A tyrosine ends the sequence of the target, a STAS-like domain-containing protein from Bacillota, and the starting nanobody gathers its CDR1 and CDR2 loops around it. All structures and outcomes here are computed, not measured.

Target sequence: MKVVKLIFDKSQTRLAGFPYGETTYREQVKPIYDKISDENEQVKLVFPNQIEKVASSFVQGFFSELINSIGYEKIEERFIIESSNEKLTARIQENIY

Starting nanobody: QVQLQESGGGLVQAGGSLRLSCAASGSISSIIRTGWYRQAPGKEREFVAGITRRGIPFYADSVKGRFTISRDNDTVYLQMNSLKPEDTAVYYCAAKTLGGLRGFNRKTYWGQGTQVTVSS

The predicted pose of the binder on its target:
Amino acid sequence: MKVVKLIFDKSQTRLAGFPYGETTYREQVKPIYDKISDENEQVKLVFPNQIEKVASSFVQGFFSELINSIGYEKIEERFIIESSNEKLTARIQENIY
Amino acid sequence: QVQLQESGGGLVQAGGSLRLSCAASGSISSIIRTGWYRQAPGKEREFVAGITRRGIPFYADSVKGRFTISRDNDTVYLQMNSLKPEDTAVYYCAAKTLGGLRGFNRKTYWGQGTQVTVSS
Repeated sequence: MKVVKLIFDKSQTRLAGFPYGETTYREQVKPIYDKISDENEQVKLVFPNQIEKVASSFVQGFFSELINSIGYEKIEERFIIESSNEKLTARIQENIY
Repeated sequence: QVQLQESGGGLVQAGGSLRLSCAASGSISSIIRTGWYRQAPGKEREFVAGITRRGIPFYADSVKGRFTISRDNDTVYLQMNSLKPEDTAVYYCAAKTLGGLRGFNRKTYWGQGTQVTVSS
């Protein structure tokens, strides 16, 4: 399992915007994900504790390349989402769809 | 709890069409996506097509361009065109929900299945 601790400005408590989601994936996740040769190895995405809200636009941008390349079922198998609390984690997951 | 009822299966000649329906009832507000899977004798169940709660369809490569998934209220439809003998299988409707507040407590509810037989 690879762990990606996402990095945002310490003052940011809310994430929004489709392009911001795309950039976050491309800069912080893609370099790690693209080097994984084992198709069954999971990636844990850790949202730092100061993040309190993540808009659907950000989540859609963040996952857009993955949705197009591996699809929803493989995302569900390969990616684990962790955040400050279970309700936020569930909301992020719902916003993928 | 979610209950799923499939219908629309049957026998059809190769090149023909069938339309499958999946009616959902129960706690349907928790469904994040609904889809169709199929299982031929002696084979593993495989994904066919799905539709997200936002209405975004997605397909297995083997059926792209031939099958169309859609949703109207609580019912999900699979229009199957240009059917081939290799499409012969029991087709299952499946609904995925996020179970509880834990991130990976997804639960899948299955229908009983409907037989599709494509003769050459």

Numbering runs sequentially along each chain. That tyrosine is target Y97, and the site also includes the target's helical residues Y72, E73, E76, Q93 and E94. Every swap is made in the binder, and each candidate is compared with its parent, the best design so far.

How is binding affected by R to W at position 53, R to V at 54 and F to M at 58?

Result: Very unfavourably; predicted binding suffers badly. In the parent's CDR2, R53 and R54 lie against target Y97, R54 hydrogen-bonds to the backbone of target N95, and F58 meets target Y72. The candidate cannot be placed reliably, and no single swap can be blamed.

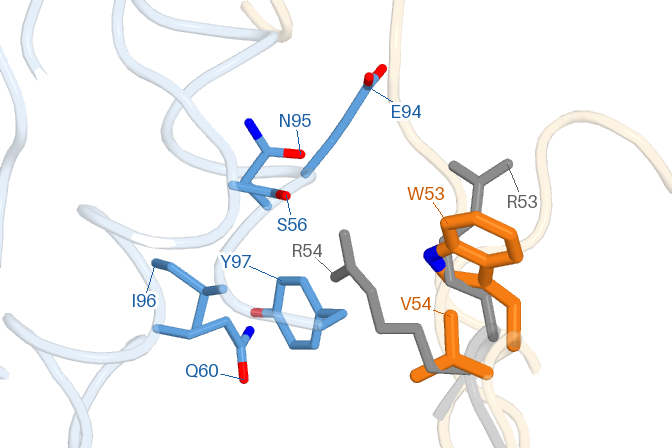
R to W at 53 and R to V at 54 on the parent's pose, with old side chains gray, new ones orange and target residues, including N95 and Y97, blue. Throughout, dashed lines are the polar contacts of just the one model drawn; only those that persist from model to model count as bonds in the text.

Do I to L at position 32 and G to Y at 100 make this a weaker binder?

Result: No, a stronger one by prediction, and both swaps carry forward. In CDR1, L32 keeps isoleucine's contact with target Y97 and also reaches target E94. In CDR3, Y100 finds no lasting partner, though L98 gains target A90. Broader packing may explain the gain, but neither swap is isolated.

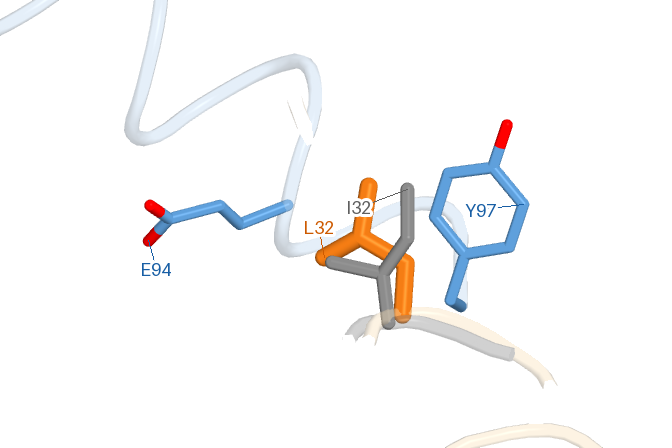
I to L at 32, beside target E94 and Y97.

Do R to F at position 33 and F to Y at 104 compromise binding?

Result: Yes, modelled binding is compromised. In CDR1, R33 forms salt bridges with target E73 and E76 and touches target Y97. Phenylalanine lies against target Y72 and Y97 but offers the glutamates no charge. The binder shifts, and CDR3 residue 104 leaves target I75, E76 and F79 for E86 and A90. The parent stays.

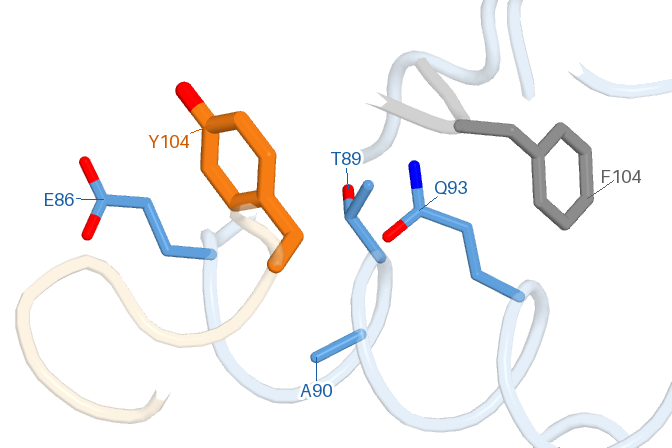
F to Y at 104, with the parent laid onto the new pose, near target E86 and A90.

Do R to V at position 54 and R to K at 106 hurt or help?

Result: They hurt severely in the prediction, which yields no dependable pose. Valine's side chain cannot replace binder R54's hydrogen bond to the target backbone. Lysine keeps the charge of CDR3's R106, which rests on target E76, so it seems the milder change, though this pair cannot show that.

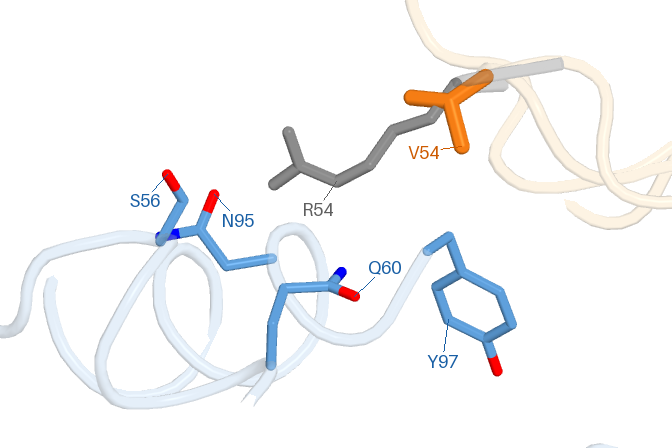
R to V at 54, with target Q60, N95 and Y97.

Do L to H at position 32 and I to L at 56 weaken or strengthen binding?

Result: They greatly weaken computed binding. Binder L32 sits against target E94 and Y97, while I56 in CDR2 only grazes target Y72. The more polar histidine may suit that first spot poorly, but the candidate's placement is too uncertain to tell.

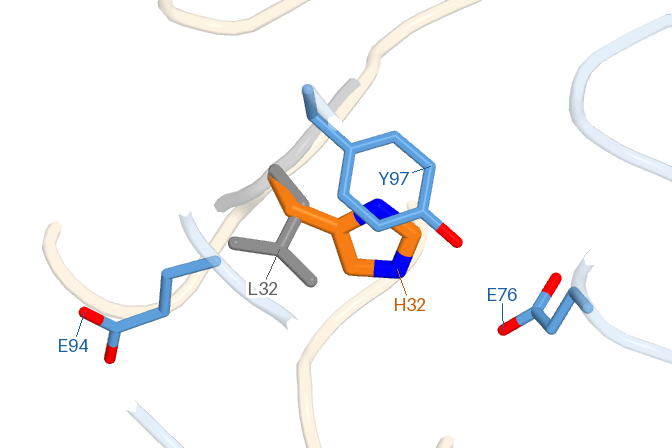
L to H at 32, with target E76, E94 and Y97.

What consequence do R to I at position 33, T to L at 97 and L to P at 98 have for binding?

Result: Binding is predicted to become much weaker. The nanobody docks differently, and none of the new residues holds a contact. Binder R33's salt bridges are gone, as is the packing of CDR3's L98 against target A90, Q93 and E94. Binder T97 has no stable contact to lose.

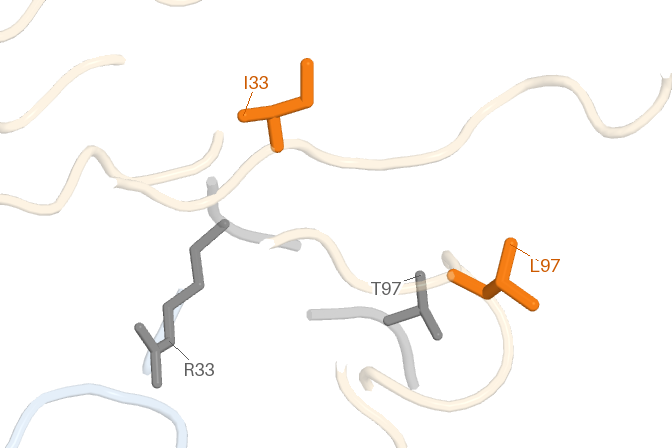
R to I at 33 and T to L at 97, with the parent laid onto the new pose.

What is the effect of R to H at position 33 alone?

Result: Strongly unfavourable; predicted binding falls steeply, and no trustworthy pose emerges. Histidine is shorter than arginine and mostly uncharged. Like phenylalanine and isoleucine, it probably cannot supply the long, positive side chain that pairs with target E73 and E76.

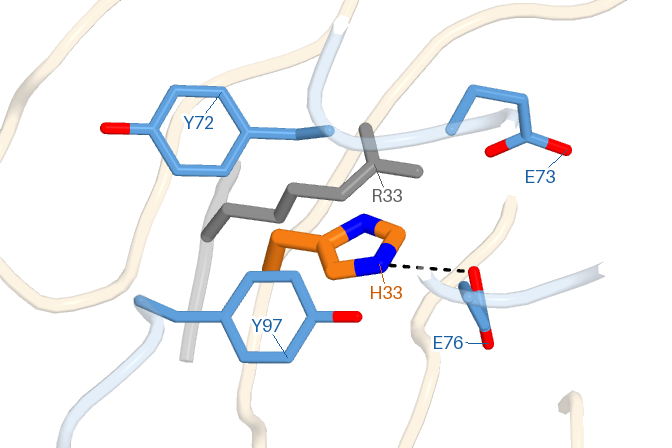
R to H at 33, among target Y72, E73, E76 and Y97.

Do R to H at position 53 and F to W at 58 make the nanobody a weaker binder?

Result: Yes, weaker as modelled. Binder H53 still meets target Y97, and binder W58 still meets target Y72, so these contacts do not explain the decline. Elsewhere, binder R33 loses its salt bridge to target E73, suggesting an indirect cost.

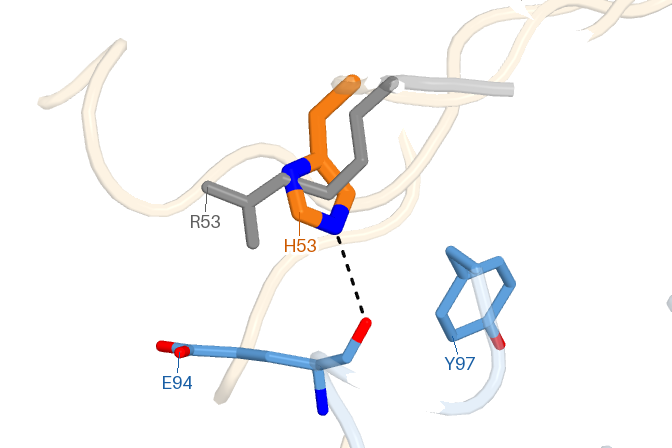
R to H at 53, beside target E94 and Y97.

Is binding compromised by L to F at position 32 and F to I at 104?

Result: Yes, heavily, according to the prediction. Binder L32, against target E94 and Y97, becomes bulkier, while binder F104 gives up the ring that contacts target I75, E76 and F79. Crowding or lost packing could be responsible, but there is no reliable pose to consult.

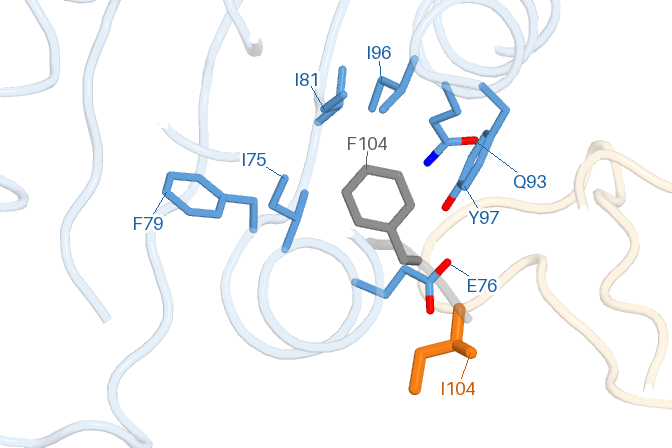
F to I at 104 on the parent's pose, near target I75, E76 and F79.

Do T to L at position 97, L to P at 98 and R to L at 106 hurt or help?

Result: They help predicted binding, and this candidate becomes the parent. Where binder R106 packs only against target E76, L106 also reaches target Q93 and Y97, suggesting that nonpolar packing suits this spot. Binder P98 retains just target A90, and binder L97 has no regular partner. Binder L32 gains target Q93, while binder R53 leaves target Y97. The swaps at 97 and 98 also accompany R to I at 33 above, which casts suspicion for that loss on position 33.

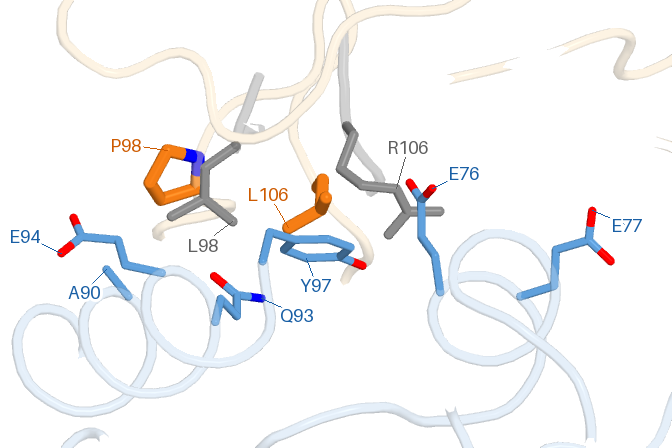
R to L at 106 and L to P at 98, with target E76, A90, Q93 and Y97.

Does R to Q at position 54 weaken or strengthen binding?

Result: It sharply weakens modelled binding. Glutamine still lies against target Y97 but loses arginine's hydrogen bond to that residue's backbone. Polarity alone seems insufficient, and arginine's reach or charge probably matters.

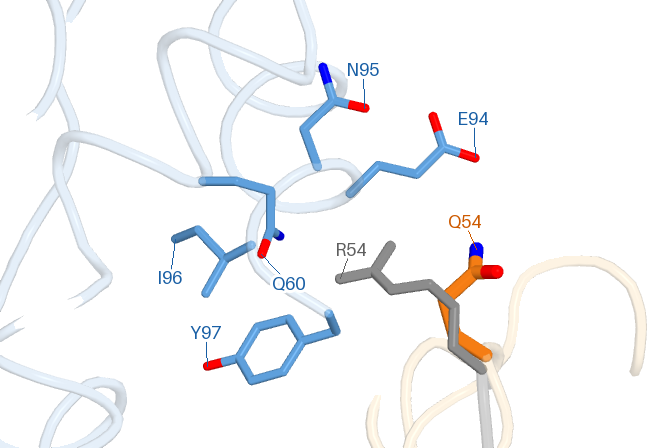
R to Q at 54, with target Q60, N95 and Y97.

What follows for binding from T to K at position 52 and R to Y at 54?

Result: Computed binding becomes far weaker, with no convincing pose. In the parent's CDR2, small T52 nestles against target Y72 and Y97, where lysine may not fit. Tyrosine also displaces binder R54 and presumably its hydrogen bond, so either swap could be at fault.

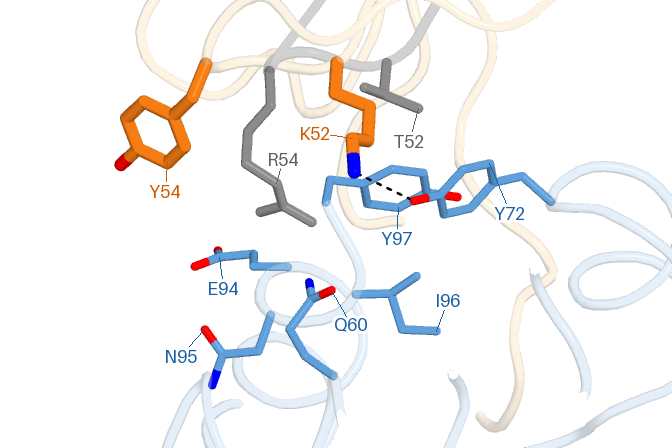
T to K at 52 and R to Y at 54, near target Q60, Y72 and Y97.

How would you characterise the effect of G to L at position 99 and R to S at 102?

Result: Neutral; predicted binding is about the same, and the parent stays. These CDR3 swaps remove G99's backbone hydrogen bond to target Q93 and R102's contacts with target E82 and S83. Binder K96 also loses its salt bridge to target E76. In possible compensation, binder Y100 hydrogen-bonds to target E94 and binder F104 reaches target I81.

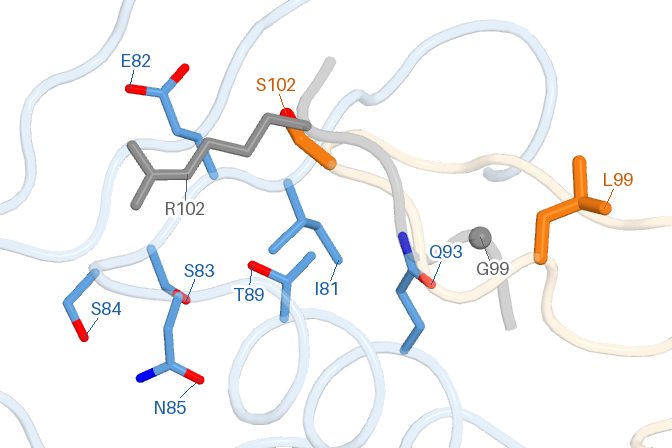
G to L at 99 and R to S at 102, with target E82, S83 and Q93.

Does R to V at position 54, by itself, make a weaker binder?

Result: Yes, a far weaker one is predicted. Short, nonpolar valine merely brushes target Y97, and the hydrogen bond to its backbone disappears. This swap could therefore account for much of the loss in the earlier combinations containing it.

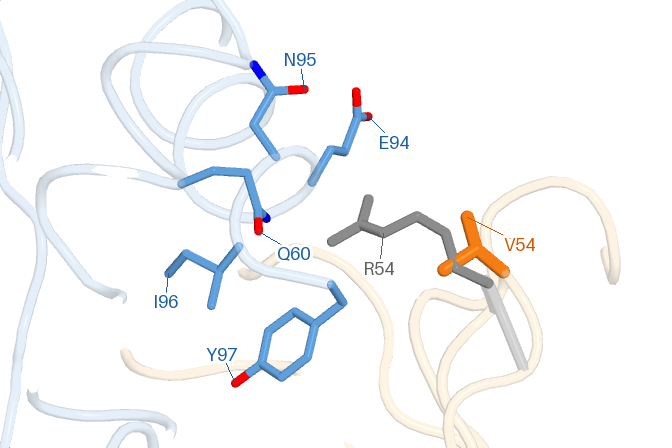
R to V at 54, near target Q60, I96 and Y97.

Does L to I at position 101 compromise binding?

Result: No, expected binding is essentially intact, and the parent is retained. In CDR3, L101 only skims target E86, and isoleucine makes no persistent contact, so little seems to be at stake.

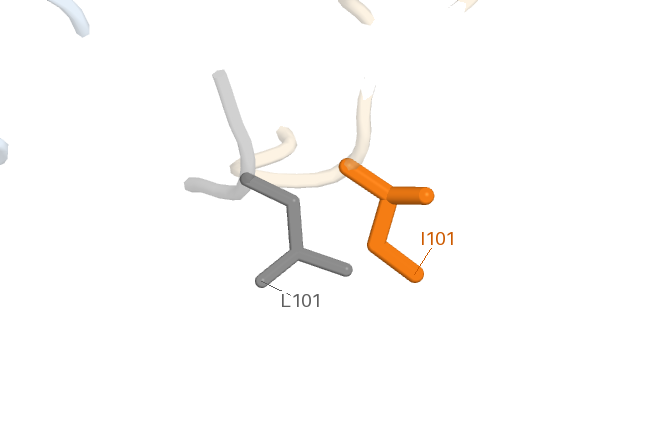
L to I at 101, with the parent laid onto the new pose.

Does G to S at position 99 hurt or help?

Result: It helps; predicted binding improves and the swap is kept. Glycine's backbone hydrogen-bonds to target Q93, whereas serine makes only glancing contact there. These contacts do not explain the gain.

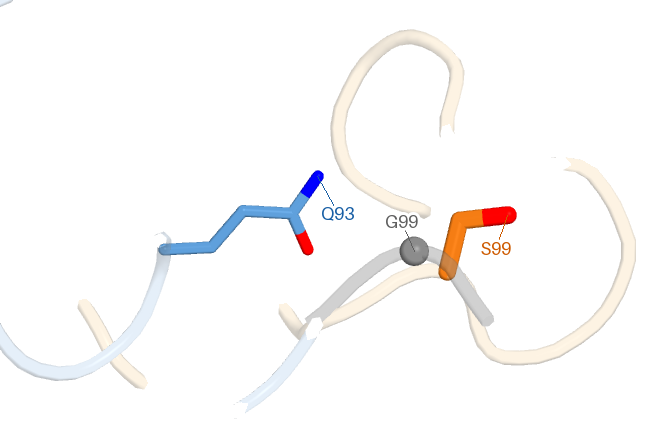
G to S at 99, beside target Q93.

This last candidate is the best overall, with predicted binding far better than the start's. It carries I to L at 32, T to L at 97, L to P at 98, G to S at 99, G to Y at 100 and R to L at 106.

Final nanobody: QVQLQESGGGLVQAGGSLRLSCAASGSISSILRTGWYRQAPGKEREFVAGITRRGIPFYADSVKGRFTISRDNDTVYLQMNSLKPEDTAVYYCAAKLPSYLRGFNLKTYWGQGTQVTVSS

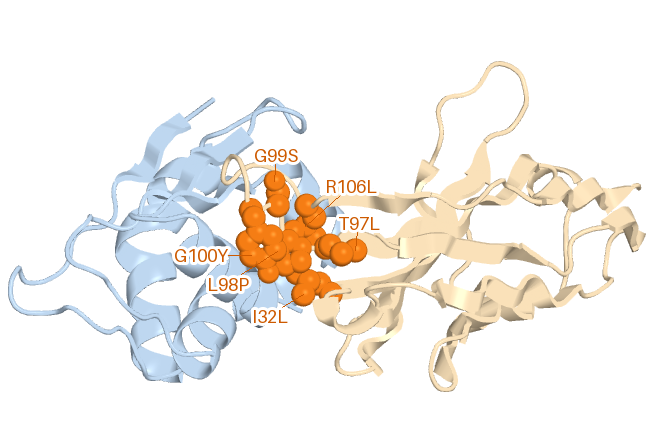
The final complex, with the target pale blue, the binder pale orange and side chains that differ from the start as orange spheres.

The predictions favour a binder that surrounds target Y97 and pairs with target E73 and E76. The clearest preferences are for arginine at binder position 33, bridging those glutamates, and at 54, hydrogen-bonding to target Q60 and the Y97 backbone. In support, binder K96 forms a salt bridge with target E76, and framework Y37 hydrogen-bonds to target E73.

Around these polar anchors, the favoured design packs leucines at 32 and 106 against target Y97, a small threonine at 52 and a phenylalanine at 58 against target Y72, and proline at 98 and tyrosine at 100 against target A90, although these positions are tested only in combinations. Serine is preferred to glycine at 99, for reasons unclear. Be wary of rings at 32 or of replacing binder F58 or F104, changes seen only in candidates predicted to bind less well. Above all, avoid giving up the binder's arginines at 33 and 54.